# Shaping a minibinder against a transglutaminase-like protein

Our target is a transglutaminase-like domain-containing protein from a Deltaproteobacteria bacterium: MTTPLFHVSLPDTDDAAHFAPLQIALEGLAQINEWHIRRSLRRVARGLSDTIIPPLYASGVVYREEAPGHEDWMDVPAVLRQGYADCEDLAAYRTAELRVAGFNVEPVIKWQWVPREIMIRQGYPEHHLPGRGVWLVHCCVRWPDGRIEDPSRILGMGGQFMERI

We start from this 81-residue minibinder: SKEPIKQDFDFDNITPEELKELEDIIFNLLTKLLKEQPVIVNIDIKLDDEEEKRKVKALAEKIVLDAAAEAGKPVDLTITV

Here is the predicted structure of the unmutated complex.
Amino acid sequence: MTTPLFHVSLPDTDDAAHFAPLQIALEGLAQINEWHIRRSLRRVARGLSDTIIPPLYASGVVYREEAPGHEDWMDVPAVLRQGYADCEDLAAYRTAELRVAGFNVEPVIKWQWVPREIMIRQGYPEHHLPGRGVWLVHCCVRWPDGRIEDPSRILGMGGQFMERI
Amino acid sequence: SKEPIKQDFDFDNITPEELKELEDIIFNLLTKLLKEQPVIVNIDIKLDDEEEKRKVKALAEKIVLDAAAEAGKPVDLTITV
């Protein structure tokens, strides 16, 4: 059973104002993940569990793009049960474990509106582009010095996601 | 359509301190989201003890309604027990 923490629908418009709630939700997911990780550490320390939540890059979790139109955001336990996750889940997991380790990082959403005519010029079939354009969306981890860490690429995302639509 | 928030709560062996931390995270998240847009909240409680179900339901109701009051916005809340 996979119950999403948050379901996302992206608008058929170039108005980026719709992303403010998503950034808030992504931060909330990261904080929920911090709670899970800290609780896991306390449970091990108290003899209530034999297993901590593993570091993301040593967890066996791999990147997998979710089916179109179904953007399910999952917390750490759901990601570990599933064994794969999309960029928002991976960014929130990585952000959380880094924060628990004392690093001042934040999860970030990158977005780009691409008009339909540009997608067609780039070779996407017209019948796959019913609206005025598409939002290309990707989630990463931002470090205080501005460096961007991309857990999705580290865990197997091929190519540049922004150019595949 | 609205962007519903679903939580899968696991309350086994949660200490009062841990629970308070989680409540504060959820309260802050819901308050911020409600200020940005209307929110539909669906909570599905998967517990077999009726007293624990009632306690979790009451807690969930309090957190959501407190967040709605703090944001100055209405909320559409459904809790399944």

The site is a helical face of the target, and the binder's first helix lies along it. At one end, binder E18 and E21 meet a positive patch formed by target R39 and R42. In the middle, binder I14, L22 and I25 gather around target W35. At the far end, binder L29, K32 and L33 cover target I24.

Every structure and every change in binding we discuss is a computed prediction, with no measurement behind it. Each round makes one or more substitutions in the best design so far, which we call the template.

## The helical face and its arginines

Round 1 is E18D. In the first helix, E18 forms salt bridges with target R39 and R42, lies against W35 and R39, and has a backbone hydrogen bond with W35. The variant ranks worse. Aspartate keeps all these interactions in a shifted pose, so the contacts offer no clear explanation.

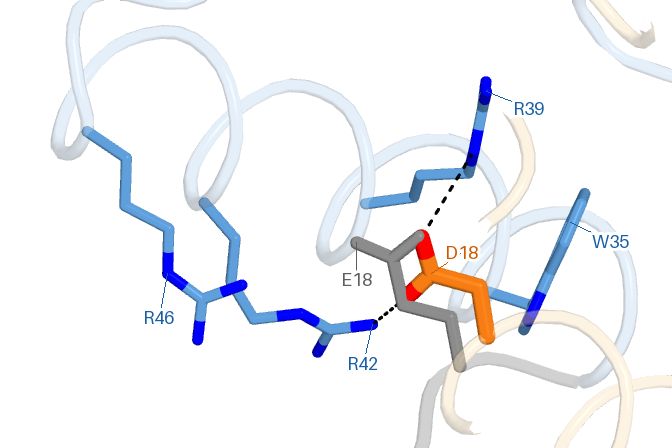
E18D beside target W35, R39, R42 and R46, with the old side chain gray, the new one orange and target residues blue. These views use one predicted model apiece and draw its polar contacts as dashes; the description keeps to bonds found in a majority of the models.

Round 2 pairs substitutions along that helix, E21A/L33M. E21 makes a salt bridge with target R42, while L33 touches target P21 and I24. The ranking is essentially unchanged, and we keep the template. Alanine gives up the salt bridge and methionine retains only I24, while binder E18 settles against target R42. The lost contacts may be dispensable, or the changes may offset each other.

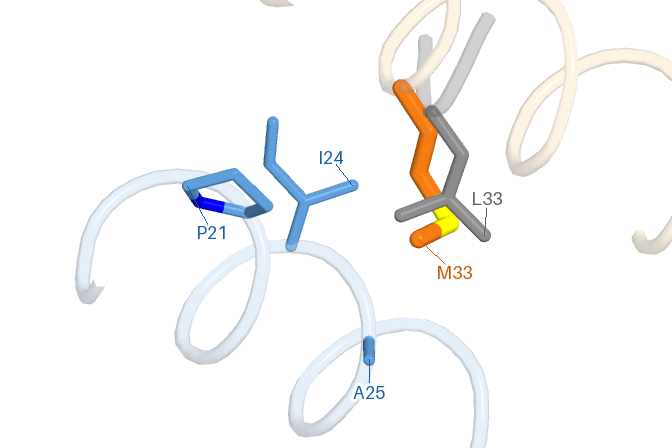
L33M with target P21, I24 and A25.

In round 3, K32F replaces a helix lysine that rests on target I24. The predicted effect is negative. Phenylalanine touches the same residue and finds no further partner as the pose moves, so perhaps this spot has no pocket for a ring.

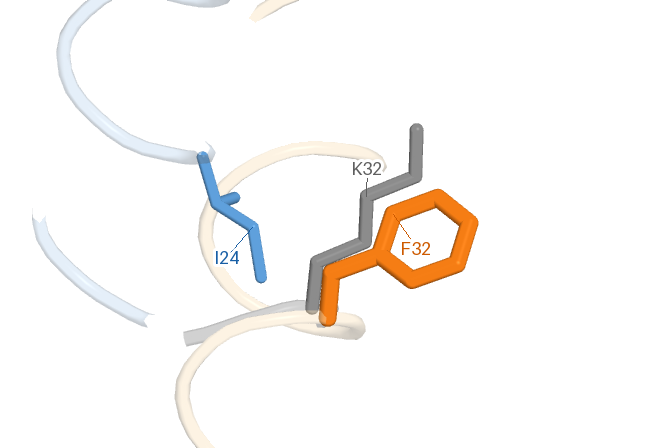
K32F next to target I24.

## Around target W35 and along the helix

Round 4, I14F, takes us to the loop before the helix, where isoleucine leans on target W35. This design is predicted to bind worse. The ring reaches both W35 and R39 of the target, but the binder shifts and its E18 loses the backbone hydrogen bond with W35. The extra bulk may displace the start of the helix.

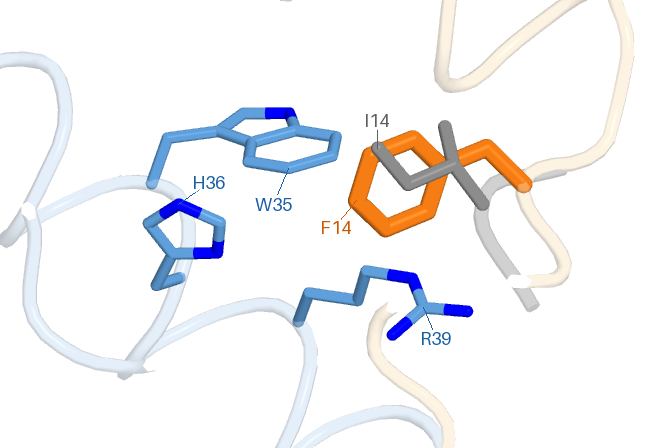
I14F near target W35, H36 and R39, with the old binder laid onto the new pose.

Round 5 is D12F/I25V. Loop residue D12 has no steady partner, and helix residue I25 contacts target Q31 and W35. The pair ranks lower. In the altered pose, phenylalanine only grazes target R39, and valine keeps Q31 but loses W35. Either an exposed ring or the shorter reach at position 25 could be responsible.

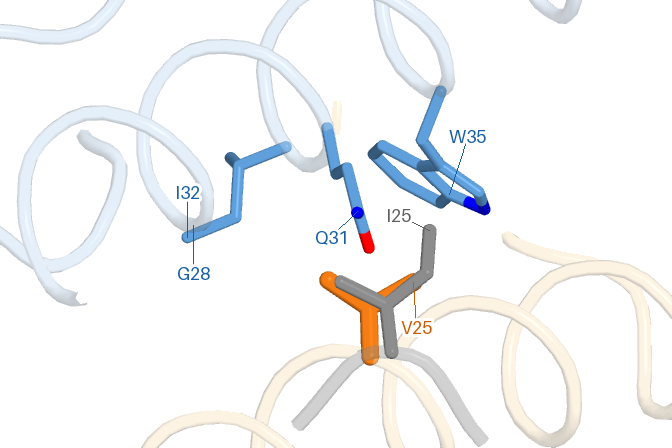
I25V among target G28, Q31, I32 and W35.

Round 6 tries L22F, at a helix leucine that also sits against target W35. The substitution is predicted to strengthen binding, and this becomes our template. Phenylalanine stays on W35 while the pose adjusts: binder F11 now lies against W35 and E18 no longer does, and binder K6 and Q7 reach target T51 and L80, respectively. An aromatic ring plausibly suits the broad face of tryptophan, though the gain may also come from those other contacts.

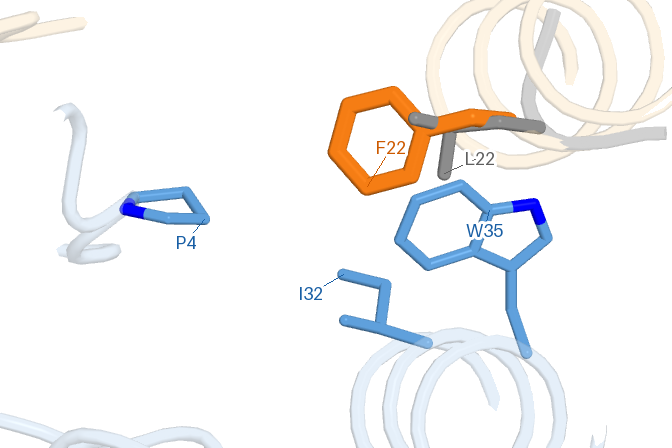
L22F with target P4, I32 and W35.

Round 7 moves along the helix to L29V. In the new template, L29 touches target F6, I24 and G28. Predicted binding stays about level, so leucine remains. Valine contacts only G28, and the pose shifts. Glycine leaves a shallow hollow on a helix, and a smaller hydrophobic side chain may cover it adequately.

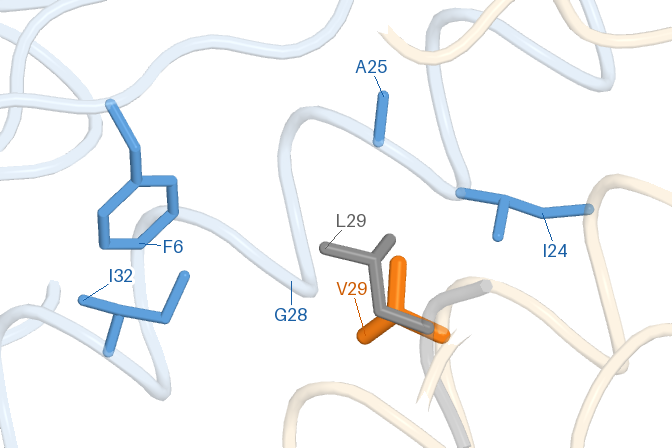
L29V facing target F6, I24, A25, G28 and I32.

Round 8 is E18R, at the glutamate that pairs with target R39 and R42. It ranks far lower. No reliable pose emerges, so we have no new contacts to inspect. The likely cause is repulsion, since a positive side chain now faces the arginines that glutamate attracted.

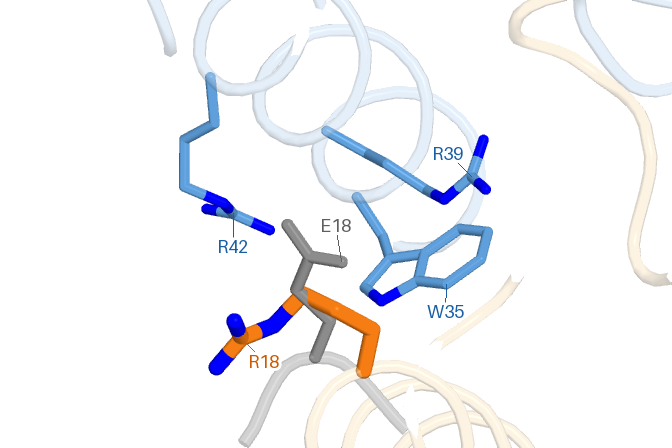
E18R with target W35, R39 and R42.

## The binder's N-terminal stretch and the neighboring helix

Round 9 brings Q7I to the binder's first strand. Glutamine touches target L80 and hydrogen bonds to its backbone. The variant ranks higher, and we carry Q7I forward with L22F.

Notice that the strand now has different partners. Isoleucine lies against target I32 and makes a backbone-to-backbone hydrogen bond with target F6. Binder P4 pairs its backbone with target W73, and binder I5 meets target A25, while earlier links to target T51 and P77 disappear. Isoleucine is hydrophobic and favors strands, which probably helps this segment settle into its new place.

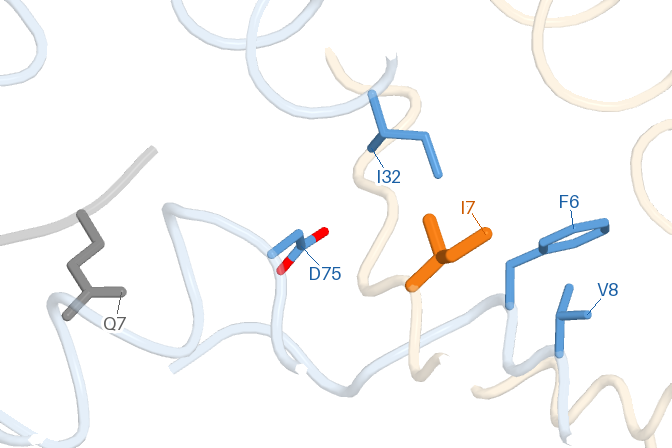
Q7I near target F6, V8, I32 and D75, with the old binder laid onto the new pose.

Round 10 combines D12Y/V41T. By now D12 makes backbone hydrogen bonds with target R39 and R43, while V41, in the second strand, just brushes target H7. The predicted effect is strongly negative. The pose changes, and neither new residue holds a steady contact. Tyrosine may dislodge the loop from the arginines, but we cannot separate its effect from threonine's.

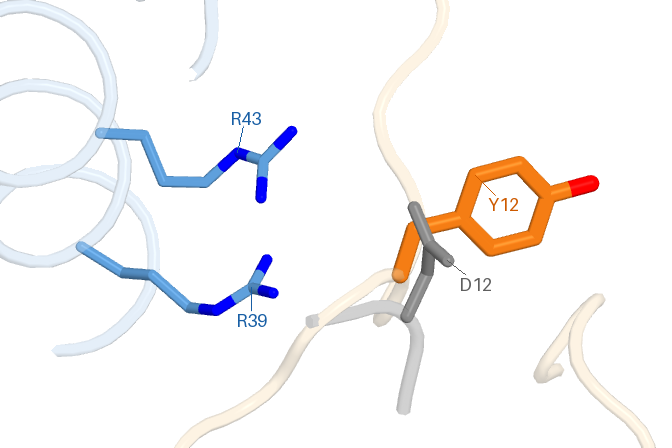
D12Y with target R39 and R43.

Round 11, S1M, alters the binder's first residue, which has only glancing contact with target D12 and E71. The design ranks worse. Methionine merely skims target S9. Elsewhere, binder F9 loses target W35 and binder D10 loses its backbone hydrogen bond with target R39, but other contacts form, leaving the cause unclear.

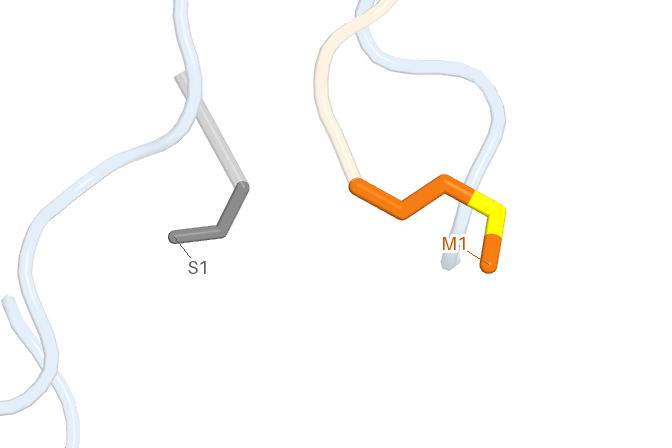
S1M, with the old binder laid onto the new pose and no target residue near enough to draw.

Round 12 is D12N/I25K. D12 has its backbone hydrogen bonds with target R39 and R43, and I25 touches target Q31, I32 and W35. This pair is predicted to bind better, and both substitutions enter the template.

Asparagine preserves the loop's hydrogen bonds. Lysine gives up I32 but keeps Q31 and W35, presumably using the hydrocarbon part of its long side chain. Farther away, binder D8 gains target T2 and T3, and binder V56 gains target L5. Because the substitutions arrive together, we can credit neither alone.

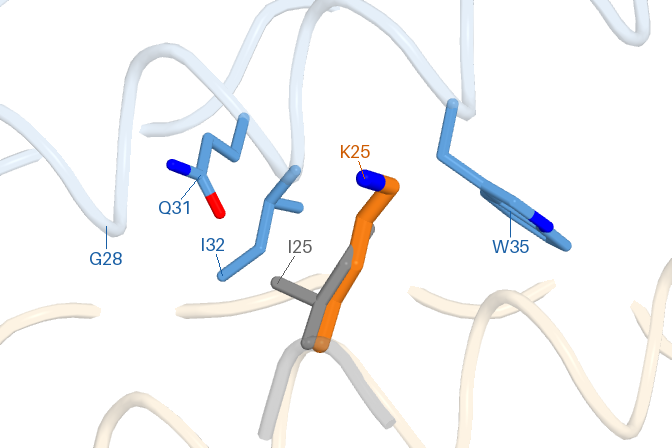
I25K among target G28, Q31, I32 and W35.

Round 13 revisits the helix with L29S, where leucine currently covers target I24 and G28. The substitution is predicted to weaken binding greatly. Serine scarcely reaches G28, the pose moves, and binder I5 loses its backbone pairing with target V8. Recall that valine is tolerated here in an earlier template. Together, these results suggest that hydrophobic character matters more than leucine's full length.

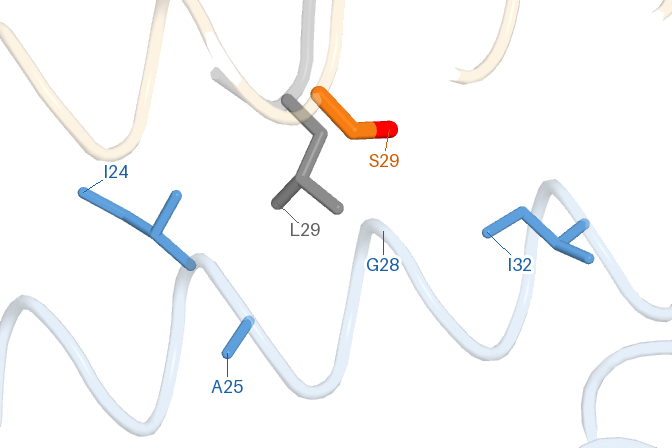
L29S facing target I24, A25, G28 and I32.

In round 14 we have F9M, in the loop after the first strand. Phenylalanine contacts both L5 and W35 of the target. The variant ranks lower. Methionine holds neither, making a backbone hydrogen bond with target T3 instead, and binder I7 loses its pairing with target L5. The rigid ring may bridge the target's strand and helix in a way a flexible chain cannot.

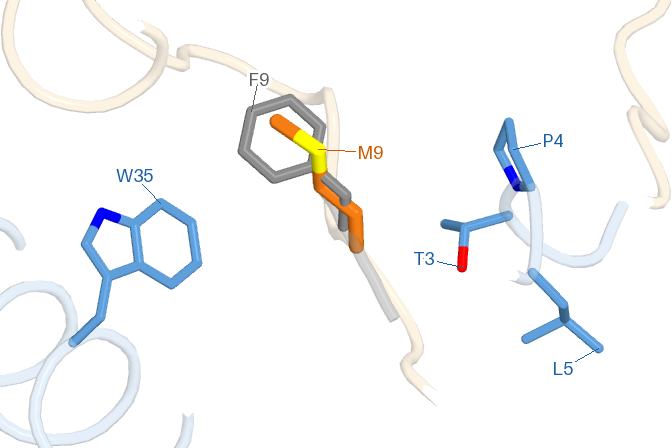
F9M with target T3, P4, L5 and W35.

Round 15 is I5H. This strand isoleucine pairs its backbone with target V8 and nestles against target A25 and W73. The design is predicted to bind far worse. Histidine ends up at target S59, hydrogen bonding to its backbone, while binder K2 and E3 leave target L10 and E71. A polar ring seems poorly suited to the hydrophobic space that isoleucine fills.

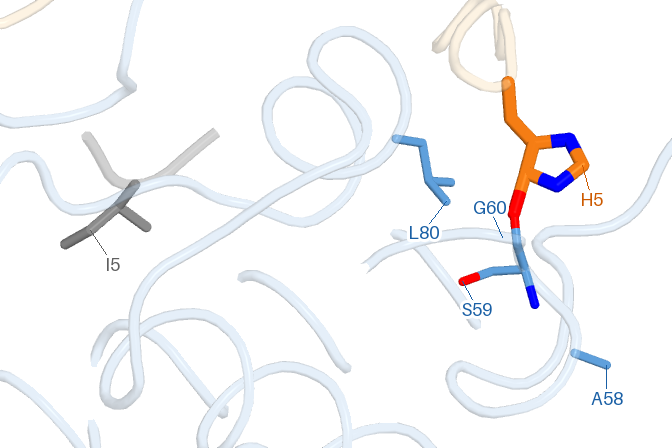
I5H near target A58, S59, G60 and L80, with the old binder laid onto the new pose.

Round 16 tests I7L/L30T. I7 pairs with the backbone of target L5 and F6 and touches F6 and I32, while helix residue L30 rests on target V8. The pair ranks far worse. In a shifted pose, leucine contacts target I32 and D75 without the backbone pairing, threonine has no steady partner, and binder I5 loses its bond to target V8. Leucine's weaker preference for strands could explain this, as could the loss of hydrophobic surface at position 30.

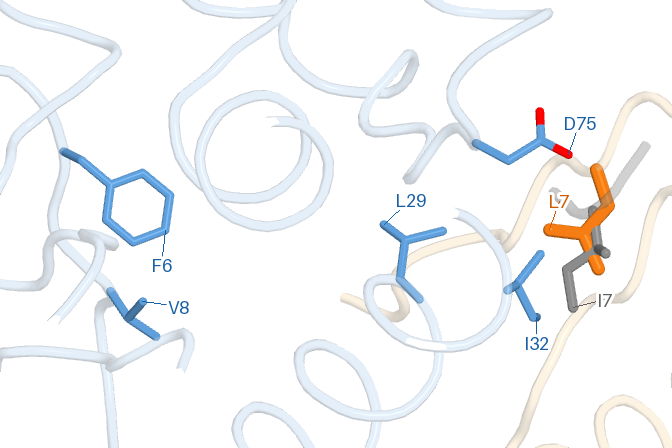
I7L among target F6, V8, L29, I32 and D75.

## The whole interface

The best design is the template from round 12, carrying Q7I/D12N/L22F/I25K: SKEPIKIDFDFNNITPEELKEFEDKIFNLLTKLLKEQPVIVNIDIKLDDEEEKRKVKALAEKIVLDAAAEAGKPVDLTITV

It ranks far higher than the starting design, and its interface is predicted with confidence.

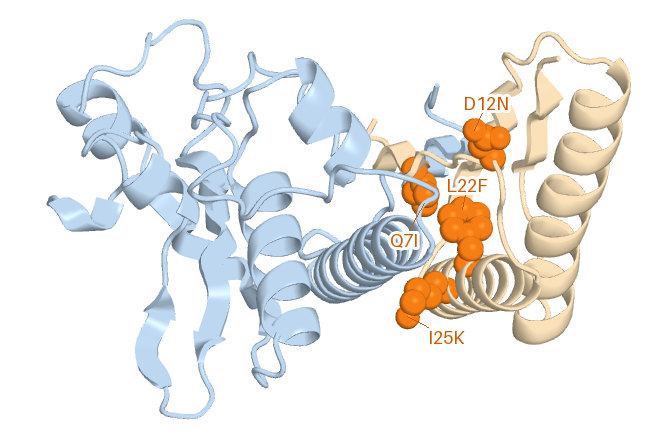
The final complex, with the target pale blue, the binder pale orange and the side chains of Q7I/D12N/L22F/I25K as orange spheres.

So what does this target want? The predictions favor backbone pairing along its N-terminal strand, supplied by binder I5 and I7 in one strand and I40, N42 and D44 in another. Isoleucine is favored at binder positions 5 and 7, where it also reaches hydrophobic residues on the target's helix.

Around target W35, they favor phenylalanine at binder positions 9 and 22, and isoleucine over phenylalanine at 14. Lysine at 25 and asparagine at 12 are supported only as a pair. Binder position 18 does best with glutamate facing target R39 and R42, and position 29 with a hydrophobic side chain over target G28.

Above all, the predictions argue against a positive charge at binder position 18 and polar replacements at 5 or 29. They also disfavor shortening E18, phenylalanine at 32 and methionine at 1. Aromatic rings at 12 and the I7L/L30T combination deserve caution too, though that evidence comes only from paired substitutions.